# Designing a minibinder for a Lysobacter FCP1 homology domain

This site on the FCP1 homology domain-containing protein from Lysobacter poses a mixed chemical problem. It is built mostly of loops, where a cluster of aspartates lies among exposed backbone and scattered nonpolar side chains. A helical minibinder must fit that uneven surface and compensate the polar groups it takes away from water.

Target sequence: MRIAFDIDGTLTPLGRGQFRSSSLPLPMRLVFREPLREGAVALMRELQADGHEVWIYTSSLRSKRYLYLWLLCAGIRLGGVVNATAHANALRGRPVGPSKYPPAFGIDLLVDDCAGVEAEGDRHGFRVVTVDPGDRYWASKVKAACRK

Starting binder: MSAEEIAEKAIKELNKALEEGDLKRGYRLIKKYVKVLNEMYKKGIIDESYVNVGINMEKLAKIALKKNRESEARVAVEKFRNAVSQILKELRQ

Co-folded model of the target and the binder:
């Protein structure tokens, strides 16, 4: 499967208390300062070992280059990245569209923290697994969704 | 008003805008409260990441509304409300 992850509130925390996370080791931390959620790298490696592709799908303005290198420094070779620009380009000319549209990028499962995105998945016919920032077992939830 | 009371008020206003589908109001609320969050950060009350998420959600909501992309604006308002909800949780520690 091609599995895409949101960033803010899903892979990187809002403040120290949202969920446990780890920064990259020096010297990479000097450039890639954002931490990754505890269990994220292990999950992504496990999914890739099972033959899945790992993608990023973010509504943020982070560049594709930054995202590819950030995850590469964490030991993850991303299969693809959708940022706000790529999303807007794929939906150009549509009068009404969802905040994310995984089918335009061949994405089979979207991992996101936002209930509104899950509701859009129901309306537009794409699969979303919603992971709460406070859920310590979020990686197990994602793995279970990949088996279905 | 205390930081806790400010966060509570922001969440209530953001929830009302979301419930009513008033996303222009939701955007105006983000714009208002990003300034407040920046002041909280300057006082050492909250982490810088909350201000950065707020700035990003403000930009996203503005662009979405200008392009008549209502669902993108809704998610931006919702993520901002979620960020303020996490701030409130931390303040109540």
């Amino acid at each position: 499967m091609r599995i895409a992850f949101d960033i803010d509130g899903t892979l990187t925390p809002l403040g120290r208390g949202q969920f446990r996370s780890s920064s990259l080791p020096l010297p990479m931390r000097l450039v890639f300062r954002e931490p990754l959620r505890e269990g994220a790298v292990a999950l992504m490696r496990e999914l890739q070992a099972d033959g899945h592709e790992v993608w990023i799908y973010t509504s943020s303005l982070r560049s594709k280059r930054y995202l590819y290198l950030w995850l590469l420094c964490a030991g993850i070779r991303l299969g693809g990245v959708v940022n706000a620009t790529a999303h807007a380009n794929a939906l150009r000319g549509r009068p009404v569209g969802p905040s994310k549209y995984p089918p335009a990028f061949g994405i089979d499962l979207l991992v996101d923290d936002c209930a509104g995105v899950e509701a859009e998945g129901d309306r537009h016919g794409f699969r979303v697994v919603t992971v709460d920032p406070g859920d310590r077992y979020w990686a197990s939830k994602v793995k279970a969704a990949c088996r279905k | 008003m205390s930081a806790e009371e400010i966060a509570e008020k922001a969440i209530k206003e953001l929830n009302k805008a979301l419930e009513e589908g008033d996303l222009k109001r939701g955007y105006r609320l983000i714009k208002k409260y990003v300034k407040v969050l920046n002041e909280m950060y300057k006082k050492g009350i909250i982490d810088e990441s909350y201000v950065n998420v707020g700035i990003n959600m403000e930009k996203l909501a503005k662009i979405a509304l200008k392009k008549n992309r209502e669902s993108e604006a809704r998610v931006a308002v919702e993520k901002f409300r979620n960020a303020v909800s996490q701030i409130l949780k931390e303040l109540r520690q």

All structures and effects on binding described here are computed, not measured.

The starting binder meets the target mainly through helices 3 and 4. Each round mutates the incumbent, the best design so far, and is judged against it. Mutations always refer to the binder.

## Round 1: Y50K/E72P

Binder Tyr50, on helix 3, rests against target Leu14 and Gly15, while Glu72, on helix 4, hydrogen-bonds to target His87 and touches Ser99. Replacing them with lysine and proline is predicted to be severely damaging. The variant cannot be placed reliably on the target. Lost aromatic packing or proline's disturbance of a helix could each contribute.

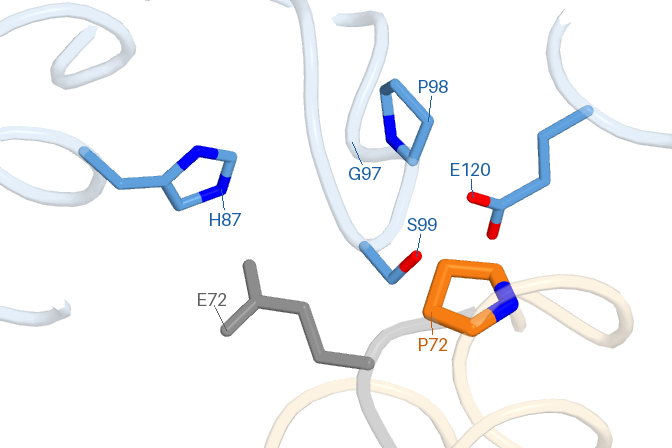
E72P near target His87, Ser99 and Glu120, with the old side chain gray, the new one orange and target residues blue. Dashes in these pictures mark polar contacts in a single prediction; the text counts only contacts that most of the models share.

## Round 2: I45V/L60Y

Ile45, in a binder loop, has no lasting target contact, and Leu60 on helix 3 lies against target Ser59. The pair is predicted to be tolerated, with no clear change, so the incumbent stays. Tyr60 keeps the packing and adds a hydrogen bond to Ser59, and binder Asp47 gains a salt bridge with target Arg16. These polar contacts may only repay the cost of displacing water.

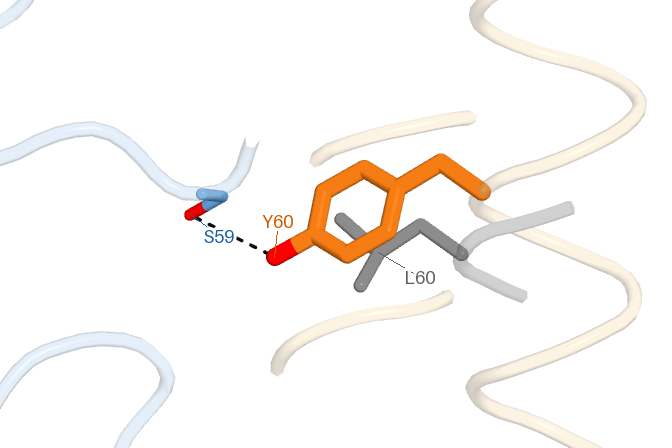
L60Y beside target Ser59.

## Round 3: S71G/E72D

On binder helix 4, Ser71 hydrogen-bonds to the backbone of target Gly97 and Ser99 and touches Pro98, while Glu72 reaches target His87 and Ser99. Shortening both is predicted to weaken binding. The new residues only graze the target, and binder Arg69 leaves target Ala88. Aspartate may be too short to reach His87 properly, though neither mutation is tested alone.

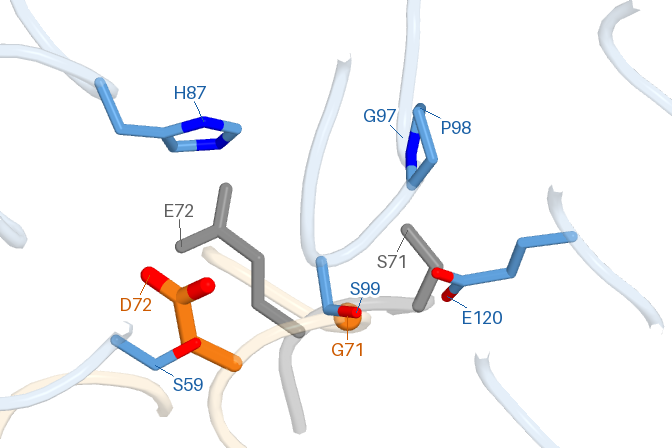
S71G/E72D with target Ser59, His87, Gly97, Pro98 and Ser99.

## Round 4: D47T/K79W

Binder loop residue Asp47 has no consistent partner, whereas Lys79 on helix 4 forms salt bridges with target Asp6, Asp112 and Asp113. This combination is predicted to weaken binding greatly, and no dependable bound arrangement emerges. The likelier cause is tryptophan, which brings a bulky neutral ring to carboxylates that had a positive partner.

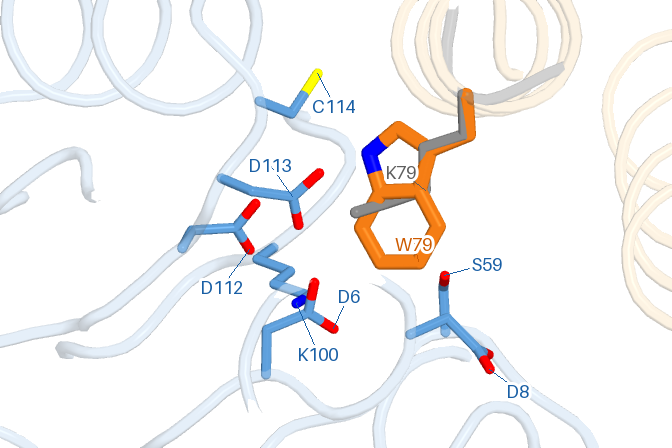
K79W, overlaid on the incumbent's pose, with target Asp6, Asp8, Asp112 and Asp113.

## Round 5: E78L/Q86H

Along binder helix 4, Glu78 brushes target Cys114 and Gly116, and Gln86 leans on target Gln18. Leucine and histidine in their place are predicted to be damaging. The variant's position is too uncertain for contacts to explain the loss or assign it to either mutation.

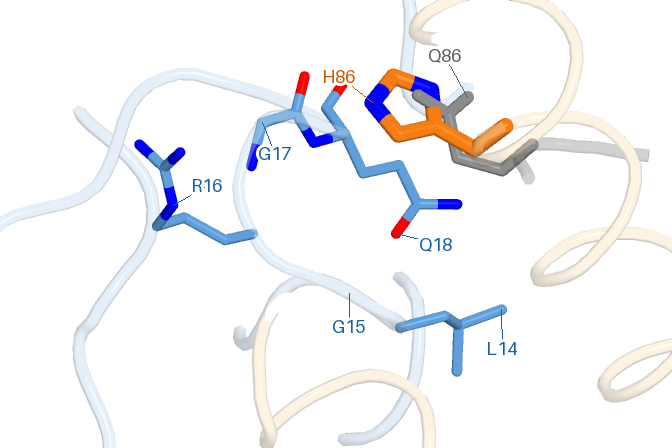
Q86H beside the target loop from Leu14 to Gln18.

## Round 6: S71F/K79R

Binder Ser71, against the target's Gly97 to Ser99 loop, becomes phenylalanine, and Lys79, at the target's aspartate cluster, becomes arginine. The prediction is much weaker binding, with no well-defined complex. Keeping the positive charge is not enough in this pair. Arginine's broad guanidinium may fit poorly where a compact ammonium group sat, or phenylalanine may crowd the loop.

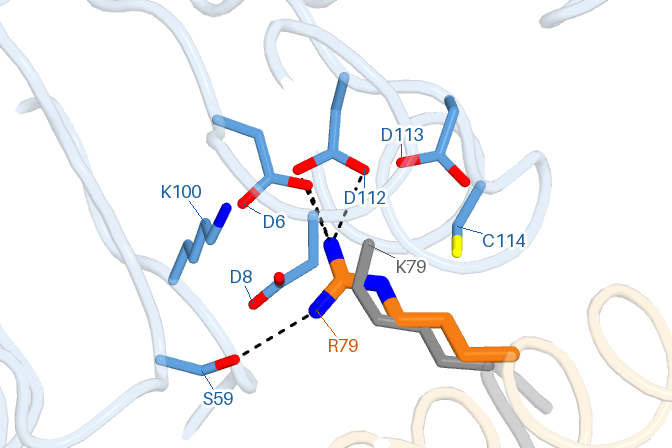
K79R among target Asp6, Asp8, Lys100, Asp112 and Asp113.

## Round 7: Y50S/K79N

Serine replaces the binder's Tyr50 ring over target Leu14 and Gly15, and asparagine replaces its Lys79 at the aspartates. Together they are predicted to be highly damaging, and the binder finds no convincing placement. Asparagine has neither lysine's reach nor its charge, and serine offers little packing surface, so both contacts plausibly suffer.

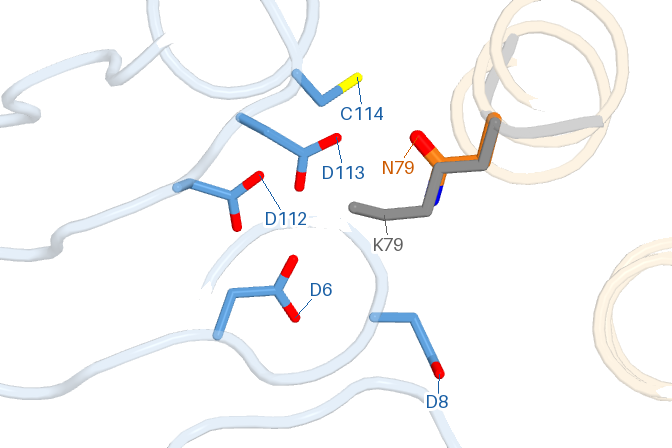
K79N, superimposed on the incumbent's pose, with target Asp6, Asp112 and Asp113.

## Round 8: V53H/M57F

Binder Val53 touches target Leu14, while Met57, a turn further along helix 3, makes no persistent contact. The mutations are predicted to strengthen binding greatly, and this variant becomes the incumbent.

His53 hydrogen-bonds to target Asp8 and the backbone of Leu14, and both new rings pack against those same residues. Elsewhere, binder Asp47 and Ser49 bond to the backbone of target Arg16 and Leu14, respectively, and binder Ala83 meets Leu14. A polar ring beside a nonpolar one appears to suit a patch where a carboxylate adjoins a leucine, although this round cannot divide the credit.

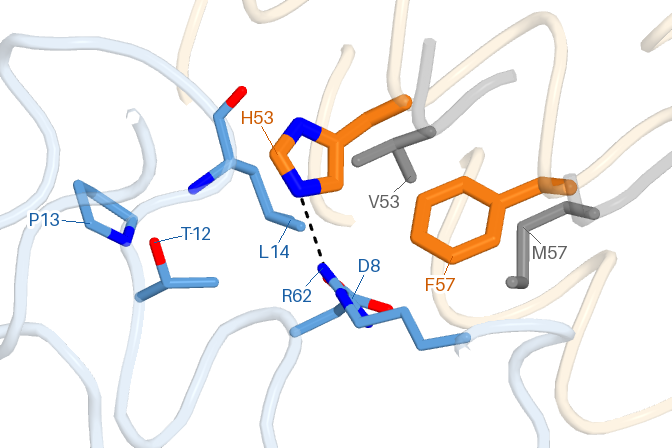
V53H/M57F with target Asp8, Thr12, Pro13, Leu14 and Arg62.

## Round 9: H53Y/S71L

The binder's His53 links target Asp8 and Leu14, and its Ser71 bonds to the target Gly97 backbone while touching Pro98 and Ser99. Enlarging both is predicted to be severely damaging. No trustworthy complex results. Tyrosine probably cannot reproduce histidine's hydrogen-bond geometry, and leucine may be too large so close to the loop.

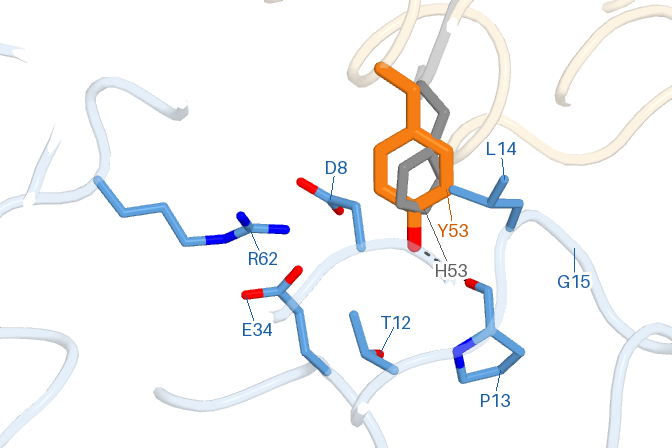
H53Y near target Asp8, Leu14, Glu34 and Arg62.

## Round 10: F57M/E70L

Binder Phe57, which covers target Asp8 and Leu14, reverts to methionine, and Glu70, without a regular partner on helix 4, becomes leucine. Binding is predicted to weaken sharply.

Neither new residue holds a target contact. Binder Asp47 lets go of target Arg16, and binder Ser49 switches from the backbone of target Leu14 to Gly15. New contacts from binder Asn56 and Arg69 to target Ser60 and Leu91 do not compensate. The phenyl ring seems to help seat helix 3, though E70L may share the blame.

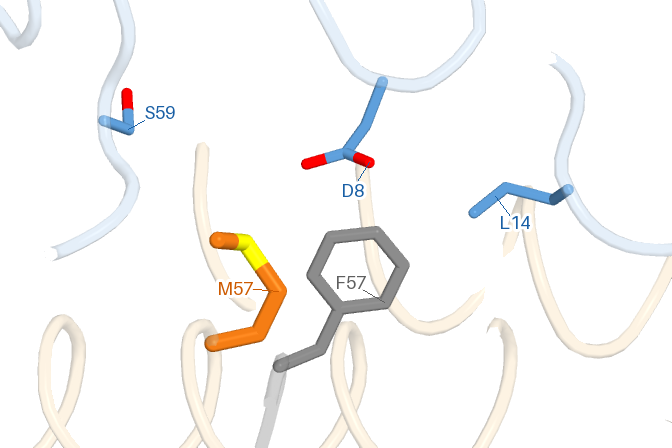
F57M with target Asp8, Leu14 and Ser59.

## Round 11: E78D/A83I

In the incumbent, Glu78 lies against target Cys114 and bonds to the Gly116 backbone, while Ala83, also on helix 4, touches target Leu14. This pair is predicted to be damaging. Asp78 loses the hydrogen bond and only skims Cys114, and binder Val75 parts from target Val117. Ile83 still meets Leu14, so aspartate's shorter reach is the more apparent explanation.

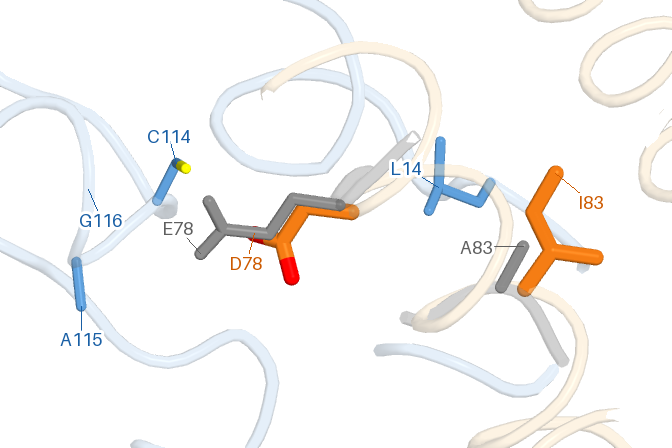
E78D/A83I with target Leu14, Cys114, Ala115 and Gly116.

## Round 12: E78K/E90K

Charge is reversed at binder Glu78, beside target Cys114 and Gly116, and at binder Glu90, which lightly contacts target Gly17 and Gln18. A large weakening of binding is predicted, with no reliable placement. Lysine cannot accept a backbone hydrogen bond as glutamate can, which may matter more here than the attraction of nearby target acids.

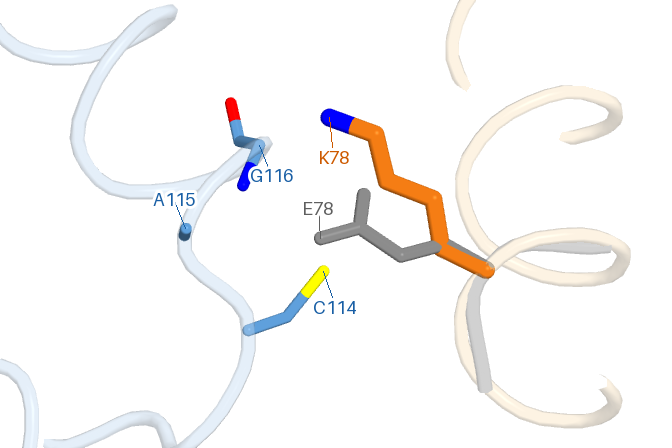
E78K, laid over the incumbent's pose, with target Cys114, Ala115 and Gly116.

## Round 13: L37I/S71G

Leu37 on binder helix 2 has no sustained target contact, and binder Ser71 bonds to the target Gly97 backbone and rests on Pro98 and Ser99. The change is predicted to be advantageous, and both mutations are carried forward.

Ile37 still makes no lasting contact and Gly71 only grazes the target, so the contacts do not explain the gain. Serine's hydrogen bond is evidently dispensable here. That points toward E72D as the trouble in round 3, although the surrounding design differed.

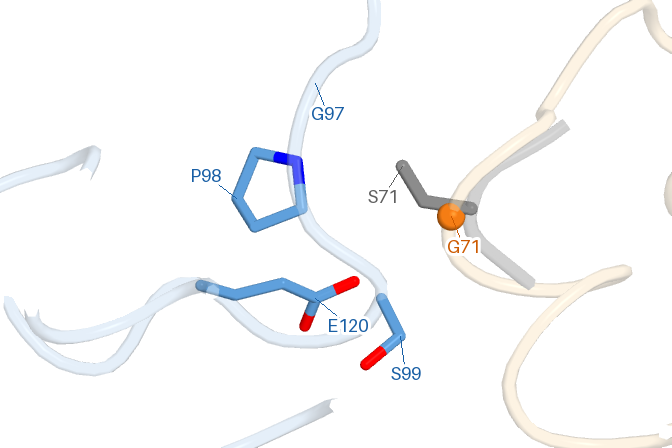
S71G beside target Gly97, Pro98, Ser99 and Glu120.

## Round 14: F57K/V84I

Lysine replaces binder Phe57 over target Asp8 and Leu14, and isoleucine replaces Val84, a helix 4 residue with no stable target contact. The result is predicted to be strongly damaging.

Lys57 bonds to target Ser59 instead of pairing with Asp8. Binder His53 loses its bond to Asp8, binder Asp47 and Ser49 lose their backbone bonds to target Arg16 and Leu14, and binder Lys79 sits near the like charge of target Lys100. As in round 10, the ring at 57 appears to support its neighbors' hydrogen bonds.

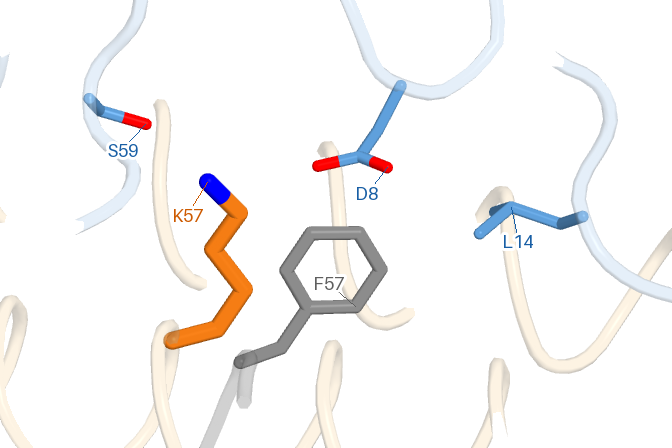
F57K near target Asp8, Leu14 and Ser59.

## Round 15: G71H/K79L

Binder Gly71 skims the target's Gly97 to Ser99 loop and Glu120. Binder Lys79 holds its salt bridges and also bonds to the target Asp8 backbone. Histidine and leucine here are predicted to weaken binding drastically, leaving the complex unresolved. Leucine would leave the acidic cluster uncompensated, and histidine may crowd the loop.

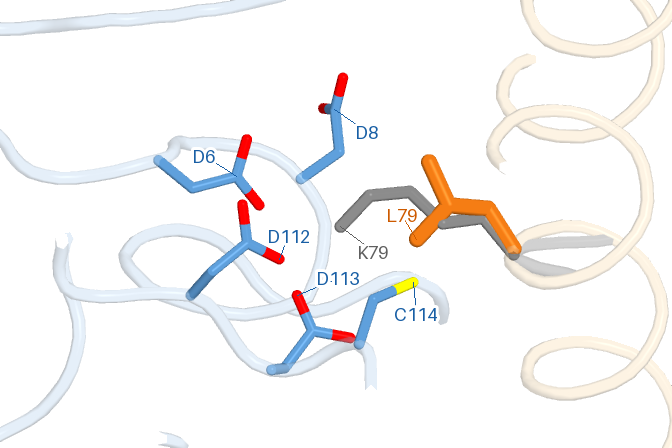
K79L, placed on the incumbent's pose, with target Asp6, Asp8, Asp112 and Asp113.

## Round 16: H53F/E72P

Binder His53 hydrogen-bonds to target Asp8 and Leu14, and binder Glu72 bonds to target His87 and touches Ser99. Their replacement is predicted to be very damaging.

Phe53 preserves the packing without the hydrogen bonds, and binder Phe57 loses its hold on Asp8 and Leu14. The Leu14 backbone bonds to binder Tyr50 instead of Ser49. Pro72 rests on target Pro98 and Ser99, with no bond to His87. Packing alone seems a poor substitute for the polar contacts, though proline may also distort helix 4.

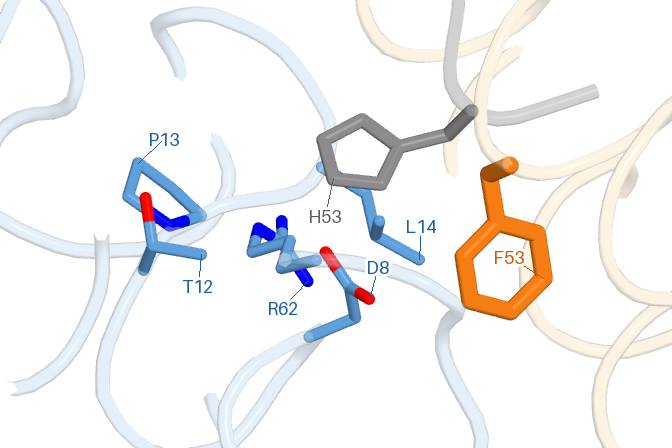
H53F with target Asp8, Thr12, Pro13 and Leu14.

## Round 17: S49V/N68I

Ser49 on binder helix 3 bonds to the target Leu14 backbone, and Asn68, in a binder loop, brushes target Val96. Making both nonpolar is predicted to weaken binding substantially. The binder shifts, its Asp47 leaving target Arg16 and its Phe57 leaving target Leu14, and both new residues make only glancing contact. Loss of the serine hydroxyl is the likelier cause, since valine's side chain cannot hydrogen-bond.

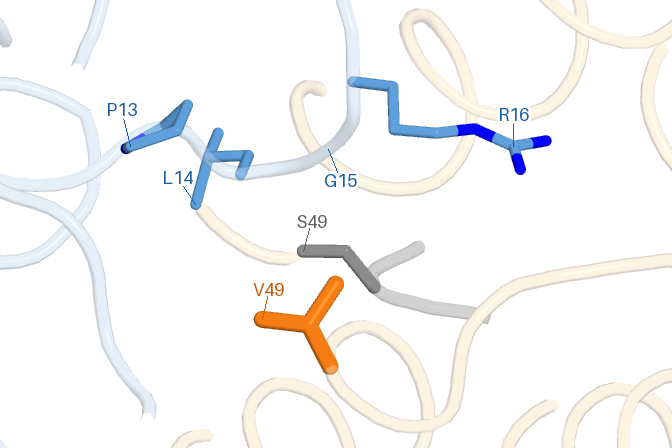
S49V beside target Pro13, Leu14, Gly15 and Arg16.

## Round 18: L60V/V75G

Leu60 on binder helix 3 lies along target Ser59, Ser60 and Leu61, and Val75 on helix 4 contacts target Ser99, Cys114 and Val117. Trimming both is predicted to strengthen binding, and the variant becomes the incumbent.

The smaller residues scarcely reach the target, and binder Glu72 no longer rests on Ser99. However, binder Ile63 now meets target Leu61, binder Glu70 meets target Val96, and binder Arg74 hydrogen-bonds to Ser99. Less bulk may let these neighbors settle closer, but neither mutation can be credited alone.

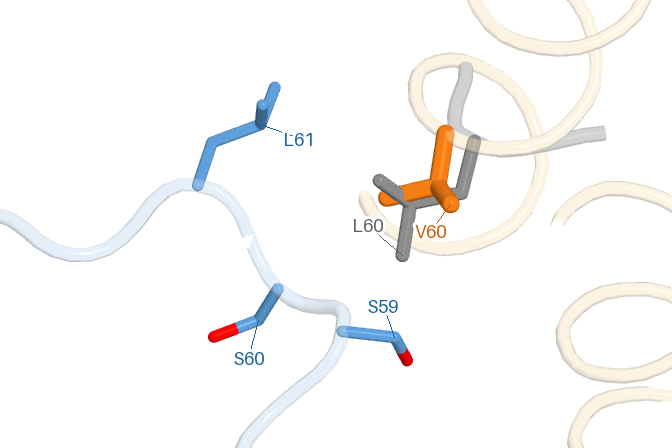
L60V with target Ser59, Ser60 and Leu61.

## The resulting design

The best design overall comes from round 18 and carries L37I/V53H/M57F/L60V/S71G/V75G. It is predicted to bind far better than the start, with a confidently modelled interface.

Final binder: MSAEEIAEKAIKELNKALEEGDLKRGYRLIKKYVKVINEMYKKGIIDESYVNHGINFEKVAKIALKKNREGEARGAVEKFRNAVSQILKELRQ

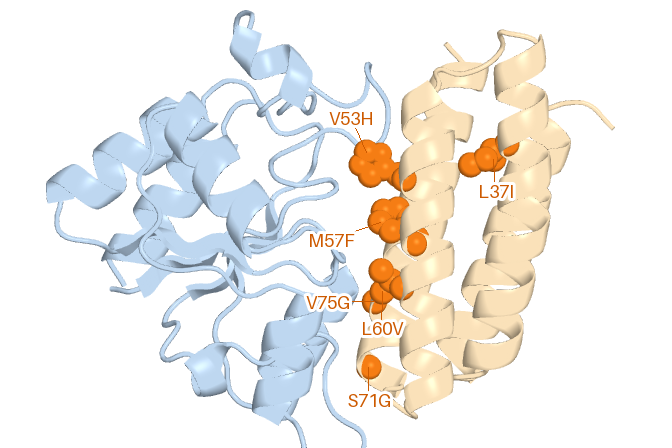
The final complex, with the target pale blue, the binder pale orange and side chains that differ from the start as orange spheres.

## What this target wants from a binder

The predictions favor lysine at binder position 79, facing target Asp6, Asp112 and Asp113. On helix 3 they favor histidine at 53 and phenylalanine at 57, combining hydrogen bonds with packing around target Asp8 and Leu14. The binder's Asp47, Ser49 and Tyr50 extend that grip along the target loop from Leu14 to Arg16.

On helix 4, glutamate's length appears useful at 72, for target His87, and at 78, for the backbone of target Ala115 and Gly116. Binder Arg74 adds a salt bridge to target Glu120, while binder Ala83 and Gln86 rest on target Leu14 and Gln18. The favored design keeps positions 60, 71 and 75 small.

The predictions argue against replacing Lys79, even with arginine, and against bulk at 71, proline at 72, loss of the ring at 50 or 57, and loss of the hydrogen bonds at 49, 53 or 78. Because every mutation came with a partner, these preferences are inferences, firmest where different pairings agree.